# Designing a nanobody against a 4Fe-4S ferredoxin-type domain-containing protein

Target sequence: MRVDGTFIGVQVDDAAAQDGAIAAKLTEVCPVDIFADAGGTVQVVEGNVDECVLCRLCMDATPAGTVTILKLYDDEATLA

Starting nanobody, numbered sequentially along the chain: QVQLQESGGGLVQAGGSLRLSCAASGQTSSINAMGWFRQAPGKEREFVALIMMRRGTTYYADSVQGRFTISRDNAETTVYLQMNSLKPEDTAVYYCAAFLEHGYYYYYDENYWGQGTQVTVSS

All structures and effects here are computed: a structural model, rather than an experiment, decides each outcome.

## CDR2 and CDR3 near the target's V32 and Y73

Trial 1. What do Y59N in CDR2 and H102K, G103N and Y106W in CDR3 do to the starting nanobody?

Prediction: The effect is strongly negative, and the start remains the running best. Binder Y59 had rested against target V32. Binder H102 had touched target F7, I8, L54 and Y73 and hydrogen-bonded to the backbone of D50 and C52. The variant cannot be placed reliably, and no single mutation can be blamed.

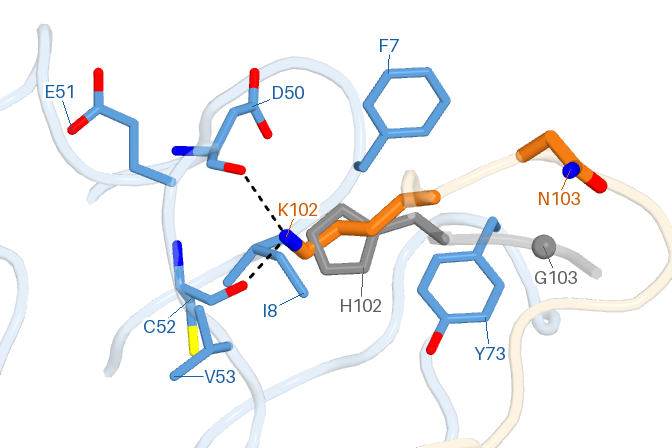
H102K and G103N near target F7, I8, D50–V53 and Y73, with old side chains gray, new ones orange and target residues blue. These views use one predicted model apiece and draw its polar contacts as dashes; the text follows the consensus of the predictions, so the two can differ.

Trial 2. How does Y106H fare alone?

Prediction: It falls far behind the running best, and its binding mode is uncertain. Binder Y106 had no stable contact with the target, so contacts do not explain the loss.

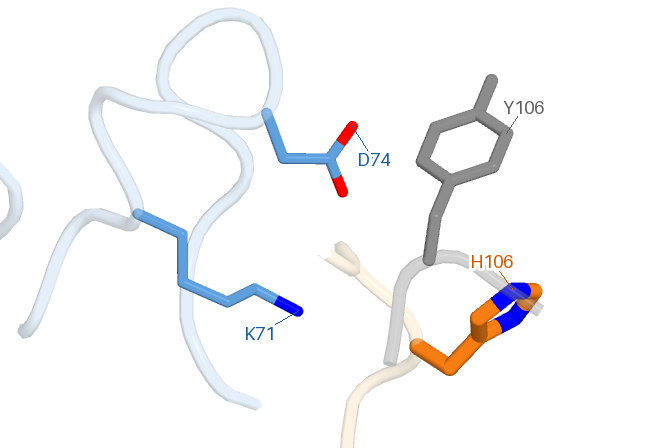
Y106H, overlaid on the earlier pose, near target K71 and D74.

Trial 3. What happens with G103Y?

Prediction: The mutation is deleterious, with no dependable placement. Binder G103 only grazed target Y73. A bulky ring may crowd this spot, or the loop may need glycine's flexibility.

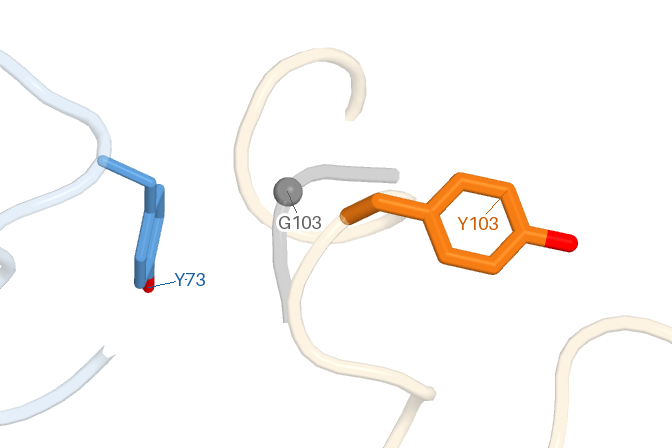
G103Y beside target Y73.

Trial 4. What is the effect of Y105K?

Prediction: Modelled affinity falls sharply. Binder Y105 lay against target Y73, whereas the lysine variant has no clear pose. A charged side chain may suit this aromatic neighbor poorly.

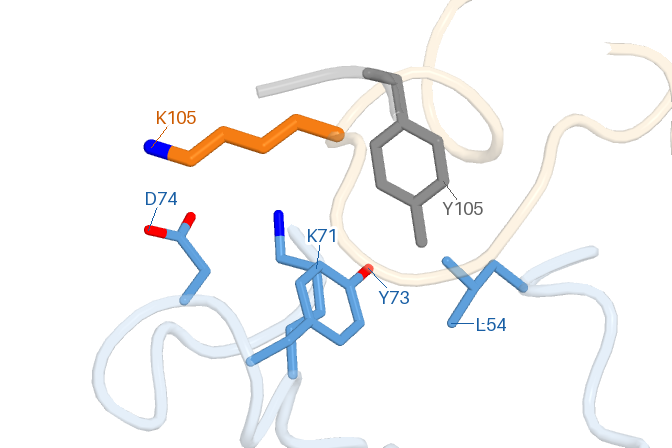
Y105K, overlaid on the earlier pose, near target L54, K71, Y73 and D74.

Trial 5. How do Y59Q, F99L, Y106F and N111F fare together?

Prediction: They come out far behind. Binder Y59 had covered target V32, binder F99 had covered target V53 and C55, and binder N111 had hydrogen-bonded to the backbone of target L54. Phenylalanine's side chain cannot make that bond, but without a trustworthy pose the cause stays open.

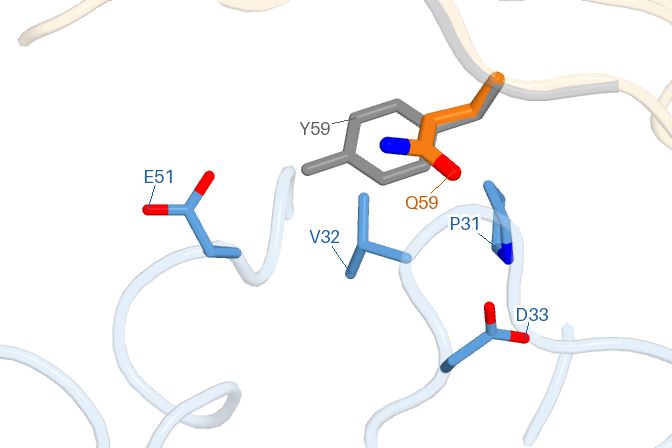
Y59Q, overlaid on the earlier pose, near target P31, V32, D33 and E51.

Trial 6. What does Y105D do?

Prediction: The effect is strongly negative. Aspartate replaces the ring that met target Y73, and the docking becomes uncertain. Both charges fare badly here, suggesting that the sign of the charge is not the issue.

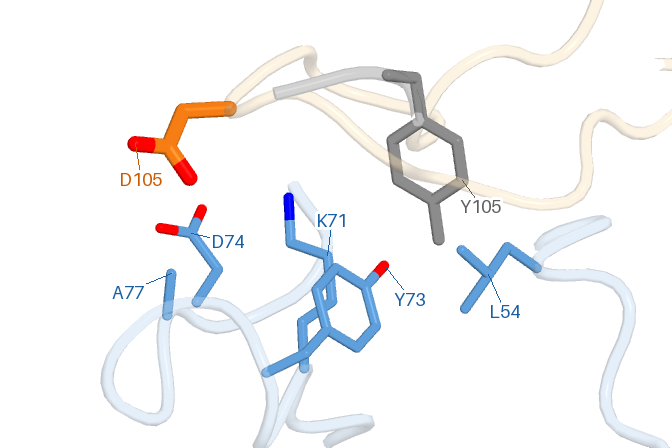
Y105D, overlaid on the earlier pose, near target L54, K71, Y73, D74 and A77.

Trial 7. What follows from F99W, H102F, Y106K and E110Y?

Prediction: The set is highly deleterious, so the start is still the running best. It removes the histidine that bonded to the target's backbone and the salt bridge from binder E110 to target K71, and enlarges the ring beside target V53 and C55. No reliable complex emerges to show which matters.

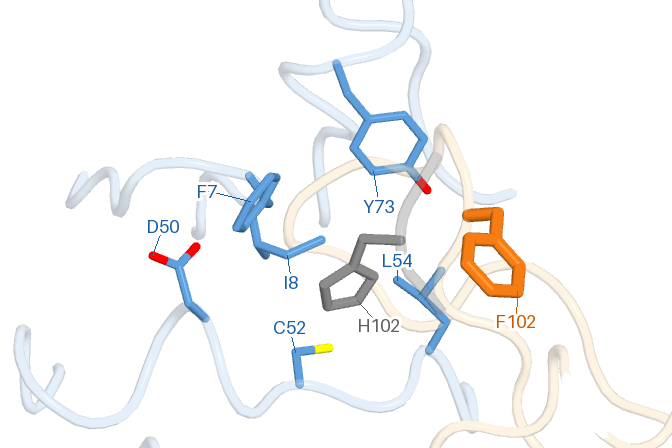
H102F, overlaid on the earlier pose, near target F7, I8, D50, C52, L54 and Y73.

## CDR1 and the middle of CDR3

Trial 8. What do S29F and N32R in CDR1 do alongside Y105G and Y107F?

Prediction: The variant comes out ahead and becomes the running best. Binder N32 had no lasting contact, but R32 hydrogen-bonds to the backbone of target E51 and C52. Arginine's reach and multiple donors suit exposed backbone carbonyls. Binder F29, G105 and F107 make no stable contacts, so the tyrosine at 105 is dispensable in this combination. R32 is a plausible contributor, though it is not tested alone.

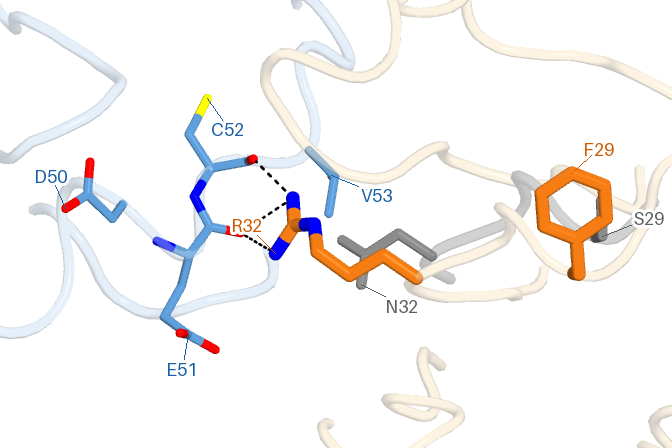
N32R and S29F, with target D50, E51, C52 and V53.

Trial 9. What does H102D do to this design?

Prediction: Computed affinity rises greatly, giving a new running best. Binder H102 had touched target F7, I8 and Y73 and bonded to the backbone of D50 and C52, while D102 holds no contact at all.

The gains appear elsewhere. Binder R32 adds a backbone hydrogen bond to target D50, binder Y106 meets target Y73, and binder F107 meets target F7, although framework F37 loses target C55. Removing histidine seems to let the loop rearrange so that larger aromatic rings cover the hydrophobic patch.

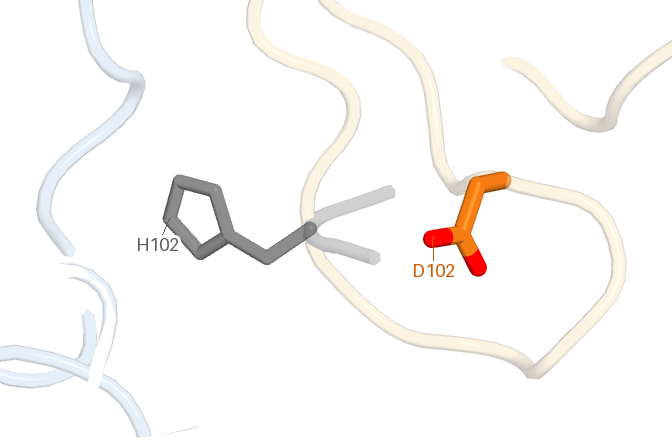
H102D, with the old binder overlaid on the new pose and no target residue close enough to draw.

## CDR2 and the aromatic stretch of CDR3

Trial 10. How do L50Y, F99W, Y106D and Y108H fare?

Prediction: The effect is strongly negative, and the binder docks differently. Binder L50 had brushed target P31, V32 and V53, whereas Y50 lies against target F7 and Y73. Binder position 99 moves from target V53 and C55 to F7. Binder D106 gives up target F7 and Y73 and only grazes T6, and position 108 loses its faint contact with target L54. The new aromatic contacts apparently cannot replace the old arrangement.

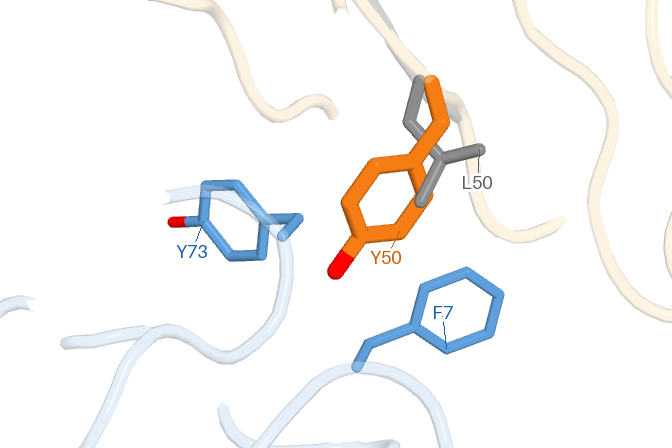
L50Y near target F7 and Y73, with the old binder overlaid on the new pose.

Trial 11. What about R32N, R54E, Y104G and F107Y?

Prediction: This variant lands far behind and has no clear pose. Binder R32 had bonded to the backbone of target D50–C52, which asparagine may be too short to reach. Binder F107 had nestled among target F7, I8, L54 and Y73, where a hydroxyl may fit poorly. The other two positions had no stable contacts.

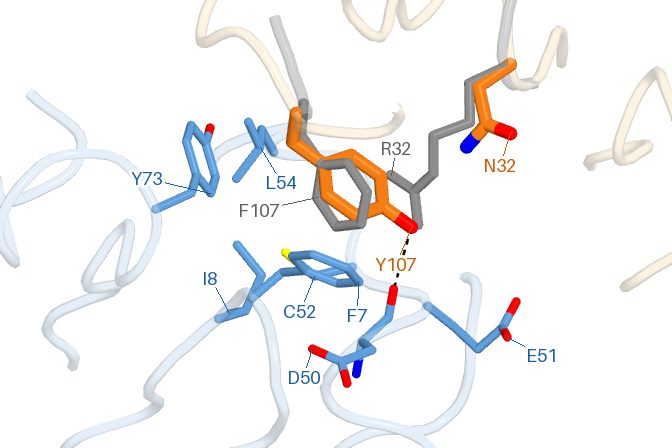
F107Y and R32N near target F7, I8, D50–C52, L54 and Y73.

Trial 12. What does F107V do alone?

Prediction: Expected affinity falls steeply. Binder V107 keeps the backbone hydrogen bond to target Y73 and still touches L54, but loses the side-chain packing with F7, I8 and Y73. A new contact between binder R32 and target E51 does not compensate. Valine appears too small for this patch.

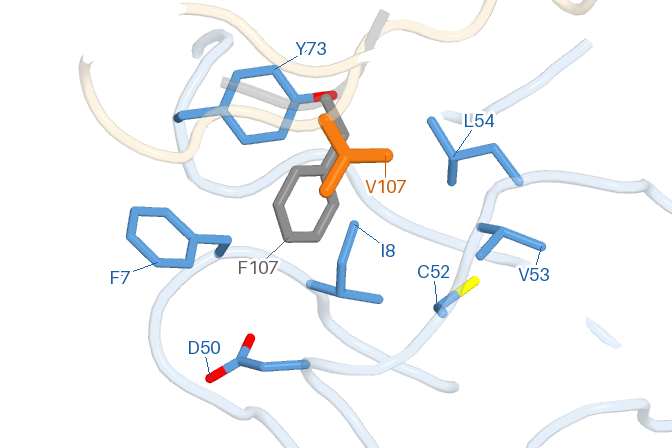
F107V among target F7, I8, D50, C52–L54 and Y73.

Trial 13. And R54E alone?

Prediction: It is neutral and is not carried forward. Neither side chain at binder position 54 engages the target. Contacts from binder M52 to target E51 and from binder F107 to target L54 disappear at little apparent cost. The loss in trial 11 therefore probably involves its other mutations.

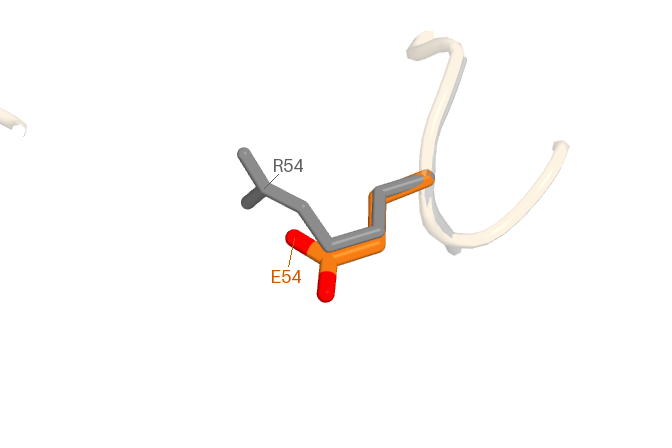
R54E, with no target residue close enough to draw.

## The ends of CDR3 and the neighboring loops

Trial 14. What is the effect of E101Y?

Prediction: The effect is positive, and the variant becomes the running best. Neither side chain has a stable contact, and binder F107 loses target L54, so contacts do not explain the gain. An indirect effect on loop shape or charge is possible.

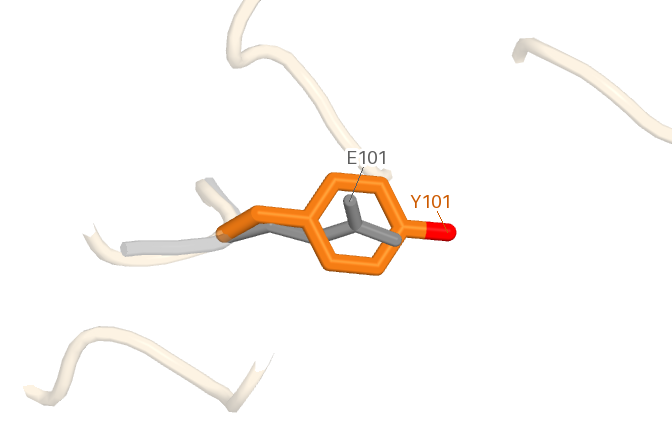
E101Y, with no target residue close enough to draw.

Trial 15. How do L50D, F99W, Y106F and N111I fare?

Prediction: Together they are strongly deleterious, leaving the pose uncertain. Binder L50 had skimmed target P31, V32 and V53, a nonpolar setting unsuited to aspartate. The set also alters the rings on target V53 and C55 (binder F99) and on F7 and Y73 (binder Y106), and removes the asparagine that bonded to target L54. Their shares cannot be separated.

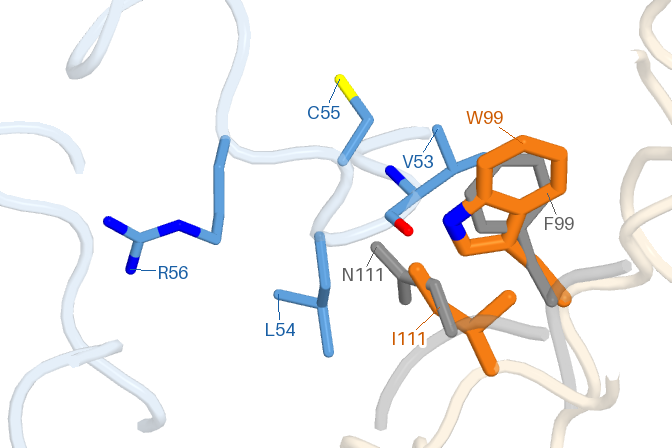
F99W and N111I near target V53, L54, C55 and R56.

Trial 16. What happens with R32Y, D102H, Y104G and F107Y?

Prediction: Modelled affinity drops sharply, with no dependable docking. The arginine that bonded to target D50–C52 is gone, and the ring on target F7, I8 and Y73 gains a hydroxyl. Binder D102 and Y104 had no stable contacts, but the returning histidine might undo the rearrangement of trial 9.

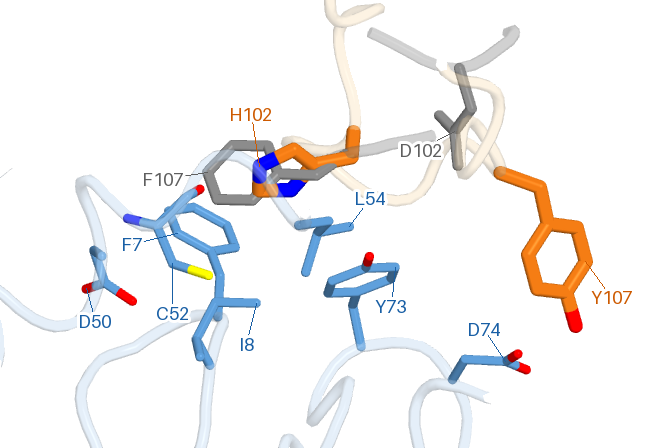
F107Y and D102H, overlaid on the earlier pose, near target F7, I8, D50, C52, L54, Y73 and D74.

Trial 17. What do R32K, F99Y, F107Y and Y108M do?

Prediction: These chemically modest changes come out far behind and cannot be placed reliably. Lysine keeps the charge of binder R32 but may not bridge the backbone of target D50–C52 as well. Binder F99 and F107 both gain hydroxyls at largely hydrophobic contacts, and binder Y108 had only brushed target L54. Any of them could contribute.

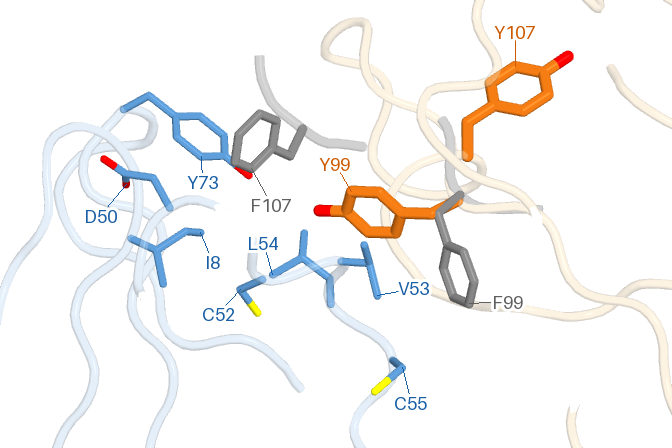
F107Y and F99Y, overlaid on the earlier pose, near target I8, D50, C52–C55 and Y73.

## The whole interface

The overall best is the design from trial 14, carrying S29F, N32R, E101Y, H102D, Y105G and Y107F. It is predicted to be far ahead of the start, with a confidently modelled interface.

Final sequence: QVQLQESGGGLVQAGGSLRLSCAASGQTFSIRAMGWFRQAPGKEREFVALIMMRRGTTYYADSVQGRFTISRDNAETTVYLQMNSLKPEDTAVYYCAAFLYDGYGYFYDENYWGQGTQVTVSS

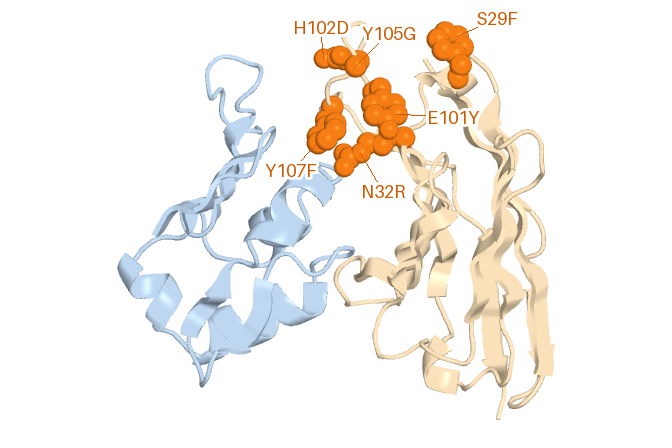
The final complex, with the target pale blue, the binder pale orange and side chains that differ from the start as orange spheres.

The predictions favor aromatic cover for the target's F7, I8 and Y73, supplied by binder Y106 and F107. The need for a large side chain is clearest at 107. Binder F99 covers target V53 and C55, framework F37 and F47 meet target P31, with F37 also reaching L57, and binder Y59 rests on target V32.

Around these nonpolar contacts, the model favors polar partners. Binder R32 bonds to the backbone of target D50–C52, and binder N111 to that of target L54. Target E51 takes a salt bridge from binder R55, a hydrogen bond from binder Y59 and packing from binder M52. Binder D109 pairs with target K71, makes a backbone hydrogen bond with target R56 and touches L79.

Away from direct contact, the predictions prefer aspartate to histidine at binder position 102 and tyrosine to glutamate at 101. They argue against valine at 107 and, in the starting loop, against charge at 105, tyrosine at 103 and histidine at 106. Replacing binder R32, F99 or N111, or returning 107 to tyrosine, is also disfavored, though only on the evidence of combined mutations.